Student: How can a small helical binder cover a site that mixes oily side chains with charged ones? The target is a peptidase from the Bacteroidota/Chlorobiota group, or possibly one domain of it.

Target sequence: MIESIAHKGLRLLWEKNDASKLPSEQVEKIRRILSILNTAKTLDPLRMIPGYKLHSLSGDLKGFWSVWVTGNYRIYFRFEEGSVFDINYSDYH

Starting 91-residue minibinder: MSKEEIEKESLEELKKILKKHLDKKAYIHYSLQFEEVITSYKDVEMGNEVIEELIRNLENVLRYIYKEIGNKEFFEEGMKVLEKMRKKLKQ

Structure prediction before any mutation:
């Protein structure tokens, strides 16, 4: 279950169905990722989707997981006992 | 039949099985998950290795659902769809 979203554009999309802060071609993919995050009880459902390229992050983002959206864009988040926190979205170069 | 037609047909068959055995919330959720697995391959050339990977990842979703609900009929019906899909993709 999604408990918090740090990125404003994602929060507007999730809470208000307002896609105005996100690339229009990515909005449907982002909705699908958020929907799966909201129902995931473990990380296994995400591991089973090869296109998500789920992996753990290190360094300053230790404790975060990353999934691929498209191109250079990622969604990253913390996951604890069926809850998803601090969801963020960024262009990764 | 094209790859896209085979994938669409197989997804609809999986959705029918989900609808038969699951409530509406679970049906919507797992239908989305099967679709996301299939779309992971939309721009990937379908050689035999890729076909086996796709089928294995769909089977993983099916096994995950089976672990949650314990229904053998559901699992057997789903595996039959995946075998048919494998055969059609490989000709």
């Amino acid at each position: 279950m999604i408990e918090s979203i740090a990125h404003k554009g994602l929060r507007l999309l999730w809470e208000k169905n307002d896609a105005s802060k996100l690339p229009s071609e990515q909005v449907e993919k982002i909705r699908r990722i958020l929907s799966i995050l909201n129902t995931a009880k473990t990380l296994d459902p995400l591991r089973m989707i090869p296109g998500y390229k789920l992996h753990s992050l290190s360094g300053d983002l230790k404790g975060f997981w990353s999934v691929w959206v498209t191109g250079n864009y990622r969604i990253y988040f913390r996951f604890e006992e069926g809850s998803v926190f601090d969801i963020n979205y960024s262009d990764y170069h | 039949m094209s790859k896209e037609e085979i994938e669409k047909e197989s997804l609809e068959e999986l959705k029918k099985i989900l609808k038969k055995h699951l409530d509406k919330k679970a049906y919507i959720h797992y239908s989305l998950q099967f679709e996301e697995v299939i779309t992971s391959y939309k721009d990937v050339e379908m050689g035999n290795e890729v076909i086996e990977e796709l089928i294995r990842n769909l089977e993983n979703v099916l096994r995950y659902i089976y672990k949650e609900i314990g229904n053998k009929e559901f699992f057997e019906e789903g595996m039959k769809v995946l075998e048919k899909m494998r055969k059609k993709l490989k000709q």

Tutor: It has to bury nonpolar surface without leaving charges stranded away from water or a partner. Every structure and outcome we discuss is computed rather than measured. Each candidate is compared with the baseline, meaning the best design so far.

Student: In the binder's second helix, Leu32 rests against target Arg32 and Ile36. What does Leu32 to Gly do?

Tutor: It is predicted to impair binding. Glycine makes no steady contact, and binder Gln33 loses its hold on target Pro45. The likely costs are lost packing and a more flexible helix.

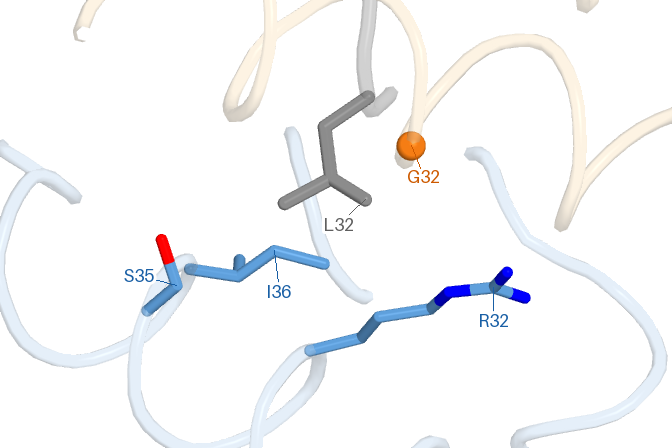
Binder Leu32 to Gly, with the old side chain gray, the new residue orange, and target Arg32, Ser35 and Ile36 blue. Throughout, dashed lines are the polar contacts of just the one model drawn; the text follows the consensus of the predictions, so the two can differ.

Student: Binder Glu36 forms salt bridges with target Lys29 and Arg32, hydrogen-bonds to Tyr52, and touches Ile36 and Ile49. What about Glu36 to Asp?

Tutor: The modelled interface deteriorates sharply, and the binder cannot be placed with confidence. Aspartate keeps the charge on a shorter side chain, which may position it badly, but that is conjecture.

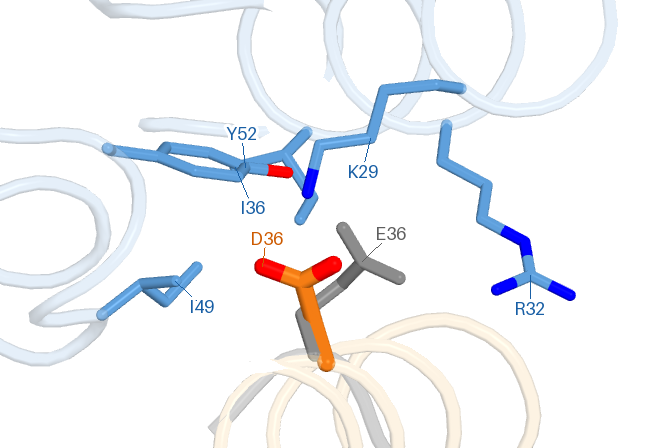
Binder Glu36 to Asp, overlaid on the earlier design's pose, with target Lys29, Arg32, Ile36, Ile49 and Tyr52.

Student: Glu68, in the binder's third helix, only grazes target Lys41. How does Glu68 to Trp fare?

Tutor: It is predicted to be very damaging. No reliable arrangement of the complex emerges, and the faint original contact doesn't explain why.

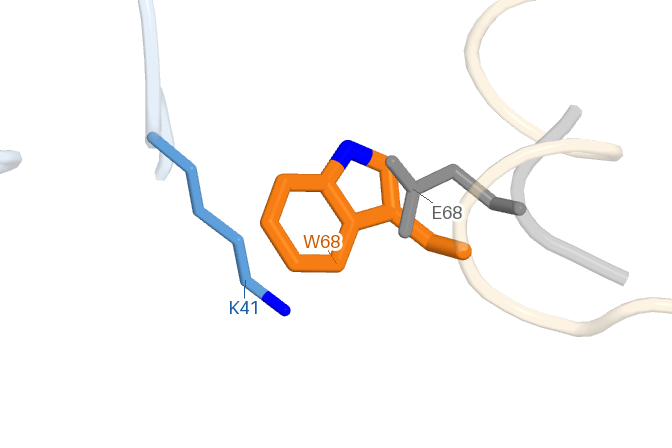
Binder Glu68 to Trp beside target Lys41.

Student: On that same helix, Asn60 lies against target Met48. And Asn60 to Phe?

Tutor: That is predicted to impair binding severely, leaving the binder's position uncertain. Aromatic rings often suit methionine, but this one may lack room.

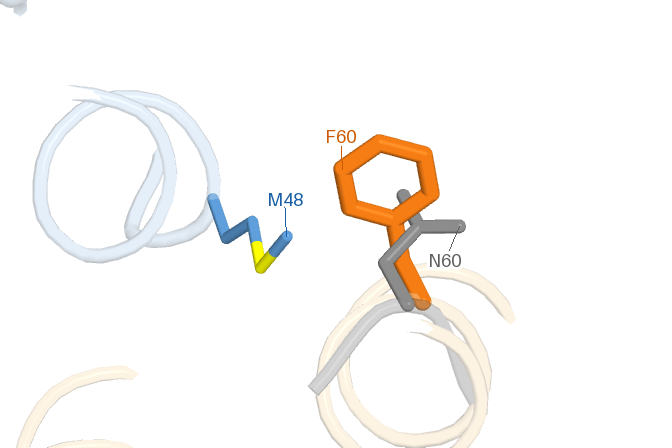
Binder Asn60 to Phe beside target Met48.

Student: Binder Val37 touches target Ile49. What follows from Val37 to Met?

Tutor: The modelled interface deteriorates greatly, with no trustworthy pose to inspect. Perhaps a long, flexible side chain fits poorly where compact valine sits.

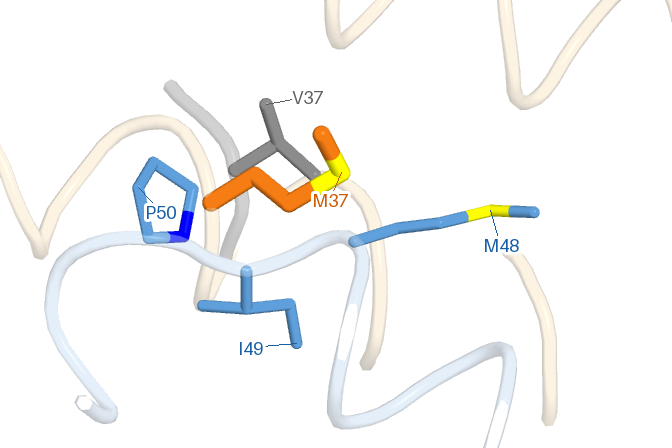
Binder Val37 to Met with target Met48, Ile49 and Pro50.

Student: Thr39, in the binder's second helix, has no consistent target contact. What about Thr39 to Asp?

Tutor: This replacement is predicted to improve binding greatly, and the candidate becomes the baseline. Asp39 forms a salt bridge with target Lys29. Binder Val37 also reaches target Pro50, while binder Asn60 leaves target Met48. The gain probably comes from putting a negative charge beside a positive patch.

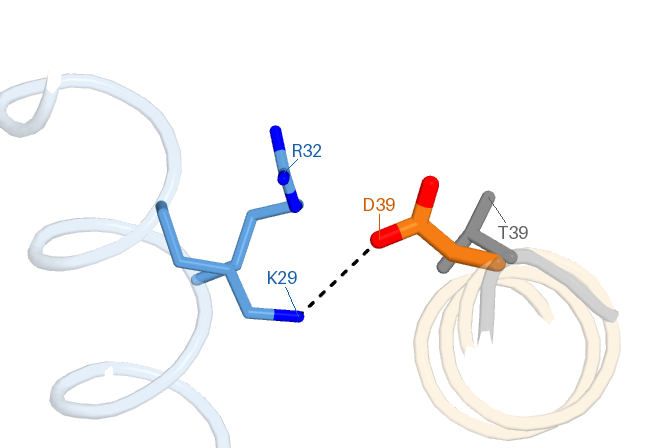
Binder Thr39 to Asp with target Lys29 and Arg32.

Student: With Asp39 in place, binder Leu32 still meets target Arg32 and Ile36. What does Leu32 to Gly do here?

Tutor: It is predicted to be strongly damaging. Glycine only brushes target Arg32, and binder Gln33 loses target Pro45 and Ile49. The added salt bridge apparently cannot substitute for leucine's packing.

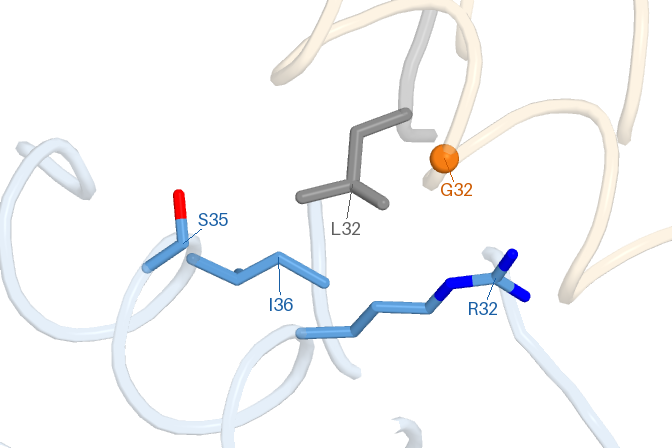
Binder Leu32 to Gly with target Arg32, Ser35 and Ile36.

Student: His29, also in the binder's second helix, touches and hydrogen-bonds to the target's Thr39. How about His29 to Leu?

Tutor: The modelled interface improves, so Leu29 joins Asp39 in the baseline. Leucine gives up the hydrogen bond but lies against target Thr39, Ala40 and Pro45. Binder Leu32 gains target Ser35, and binder Glu35 forms a salt bridge with target Arg32, though binder Tyr64 leaves target Pro45. Broader nonpolar coverage seems to outweigh the lost bond.

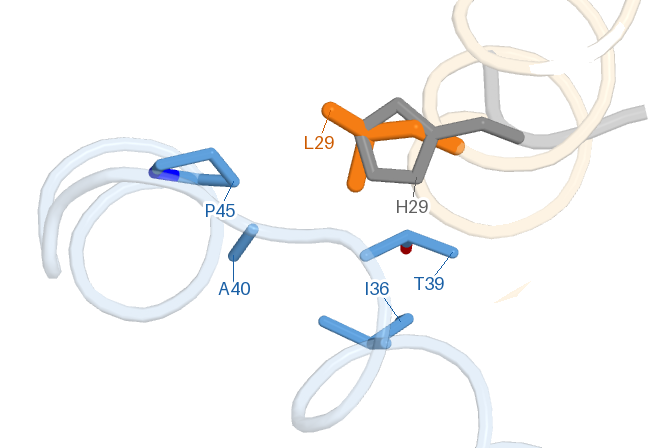
Binder His29 to Leu with target Ile36, Thr39, Ala40 and Pro45.

Student: Binder Leu32 now spans target Arg32, Ser35 and Ile36. What happens with Leu32 to Gly on this baseline?

Tutor: It is predicted to impair binding heavily. Only a faint contact with target Arg32 survives there, and binder Leu29 trades target Ala40 and Pro45 for Ile36. The losses in all three backgrounds suggest that Leu32 both covers the target and keeps its neighbours seated.

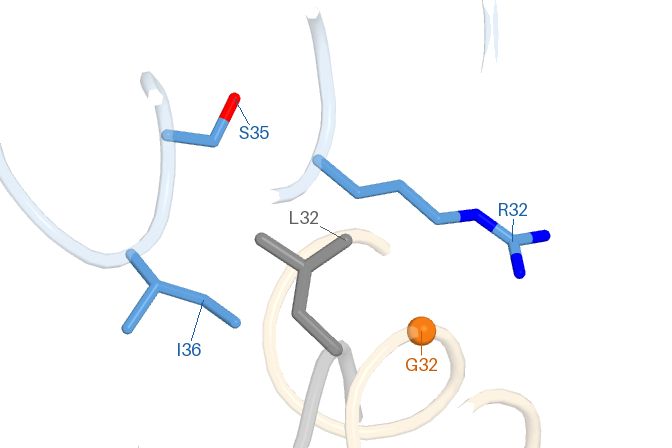
Binder Leu32 to Gly beside target Arg32, Ser35 and Ile36.

Student: Binder Ser40 sits against target Pro50 and hydrogen-bonds to the backbone of Gly51. What of Ser40 to Trp?

Tutor: The modelled interface deteriorates markedly. Tryptophan touches target Pro50, Gly51 and Trp68, but the hydrogen bond disappears, as does the salt bridge from binder Glu35 to target Arg32. Its bulk probably disturbs a close fit that suits a small hydroxyl group.

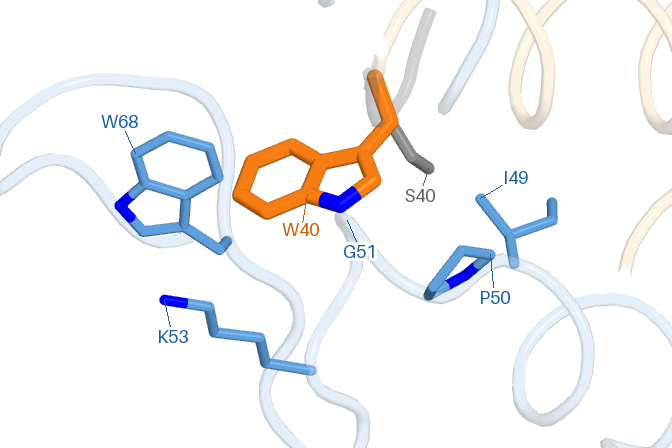
Binder Ser40 to Trp with target Ile49, Pro50, Gly51, Lys53 and Trp68.

Student: In this baseline, binder Asp39 pairs with both target Lys29 and Arg32. What does Asp39 to Trp do?

Tutor: It is predicted to be highly damaging. The ring hardly reaches either residue, and losing the salt bridges is the likely cause.

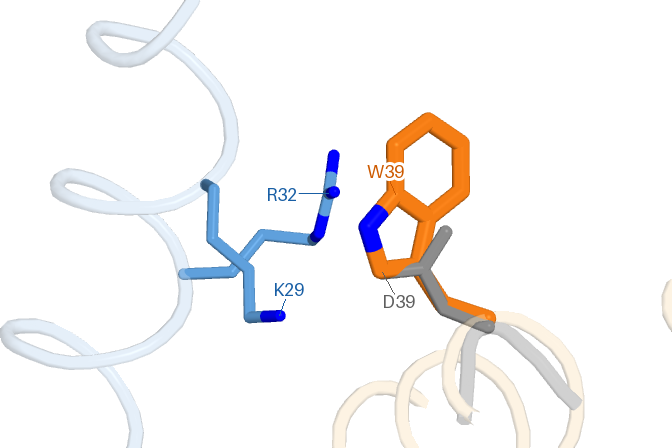
Binder Asp39 to Trp with target Lys29 and Arg32.

Student: And Asp39 to Arg, starting from those same salt bridges?

Tutor: That is predicted to impair binding. Arginine lies against target Arg32, bringing like charges together, and binder Leu29 loses target Ala40 and Pro45. Since threonine, tryptophan and arginine all trail aspartate, negative charge appears to be what matters here.

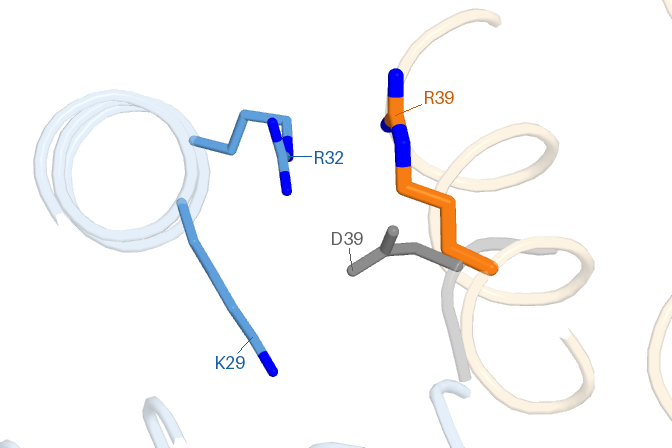
Binder Asp39 to Arg with target Lys29 and Arg32.

Student: Binder Gln33 touches target Pro45 and Ile49 and hydrogen-bonds to the Pro45 backbone. How does Gln33 to Val fare?

Tutor: It is predicted to be advantageous, and Val33 is carried into the baseline. Valine keeps only the contact with target Ile49. Elsewhere, binder Leu29 gains target Ile36 and binder Tyr64 hydrogen-bonds to target Asp44, while binder Glu35 loses its salt bridge. A compact nonpolar residue may let its neighbours settle better.

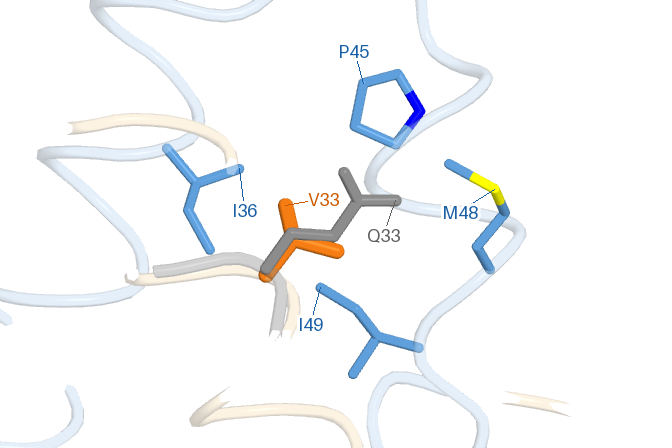
Binder Gln33 to Val with target Ile36, Pro45, Met48 and Ile49.

Student: Binder Glu36 still bridges to target Lys29 and Arg32, touches Ile49 and hydrogen-bonds to Tyr52. What about Glu36 to Gly?

Tutor: It is predicted to be tolerated, with little change, so the baseline keeps Glu36. Glycine only skims the target. Binder Asp39 loses its bridge to target Lys29, but binder Glu35 regains one to target Arg32 and binder Val33 reaches target Pro45, which may compensate. The contacts don't explain why aspartate fares so much worse, although that candidate has a different background, without Asp39.

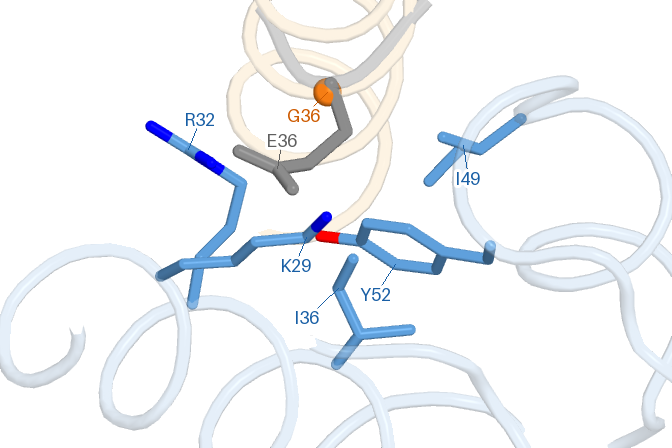
Binder Glu36 to Gly with target Lys29, Arg32, Ile36, Ile49 and Tyr52.

Student: Binder Val33 touches just target Ile49. What does Val33 to Ile bring?

Tutor: The modelled interface holds about level, and valine stays. Isoleucine adds target Ile36 and Pro45, but binder Leu29 loses Pro45, so the two may simply be trading the same surface.

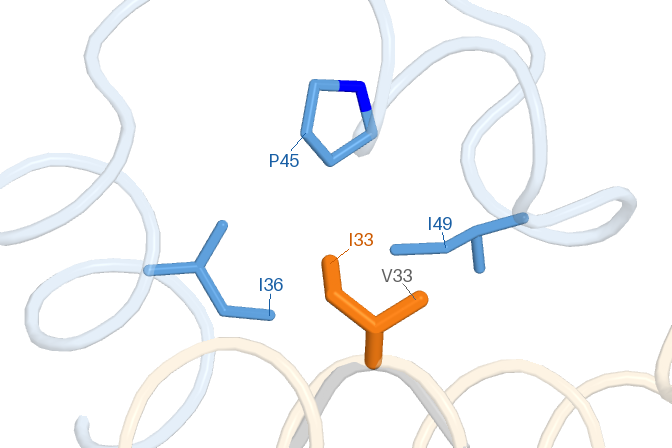
Binder Val33 to Ile with target Ile36, Pro45 and Ile49.

Student: Binder Leu29 covers target Ile36, Thr39, Ala40 and Pro45. And Leu29 to Gly?

Tutor: That is predicted to be damaging. Glycine scarcely meets target Ile36 and Thr39. Binder Lys25, Tyr30 and Val33 pick up contacts, but binder Val37 and Asn57 lose target Pro50. As with histidine, poorer nonpolar coverage is a plausible reason.

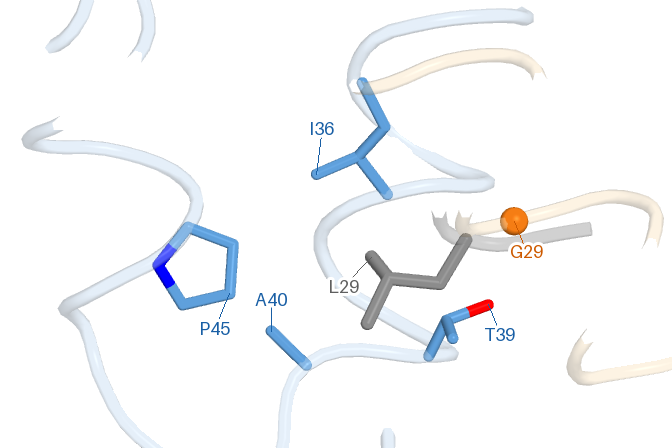
Binder Leu29 to Gly with target Ile36, Thr39, Ala40 and Pro45.

Student: Asn57, in the binder's third helix, rests on target Pro50. What about Asn57 to Met?

Tutor: The replacement is predicted to be tolerated without clear gain, and the baseline is unchanged. Methionine touches the same proline, so either side chain seems adequate.

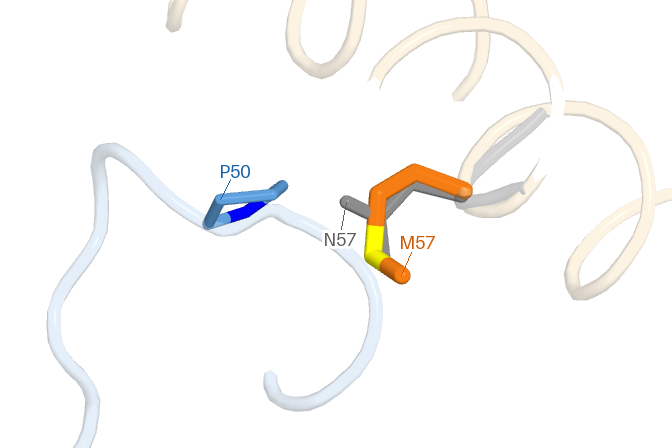
Binder Asn57 to Met beside target Pro50.

Student: Which design comes out best overall?

Tutor: The one combining His29 to Leu, Gln33 to Val and Thr39 to Asp. It is predicted to bind far better than the start, and its interface is modelled with confidence.

Final sequence: MSKEEIEKESLEELKKILKKHLDKKAYILYSLVFEEVIDSYKDVEMGNEVIEELIRNLENVLRYIYKEIGNKEFFEEGMKVLEKMRKKLKQ

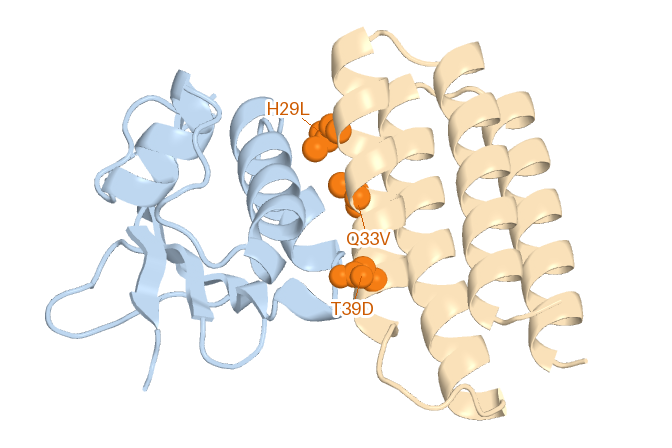
The final complex, with the target pale blue, the binder pale orange, and side chains that differ from the start as orange spheres.

Student: So what does this target want from a binder?

Tutor: The predictions favor an interface carried mainly by the binder's second helix. Leucines at binder positions 29 and 32 cover the surface around target Ile36, while valine or isoleucine at 33 and valine at 37 meet target Ile49. Near target Lys29 and Arg32, they favor acidic binder residues, especially Asp39. Binder Glu36 engages that patch too, although glycine is tolerated there in the final background. Small, polar Ser40 on the binder suits the backbone of target Gly51. From the third helix, binder Asn57, Val61 and Tyr64 add contacts around target Asp44, Met48 and Pro50.

In the binder, the predictions argue against glycine at 29 or 32, tryptophan or arginine at 39, and tryptophan at 40. On the starting design they also disfavor aspartate at 36, methionine at 37, phenylalanine at 60 and tryptophan at 68. They reward matched charge and well-fitted nonpolar side chains over sheer bulk.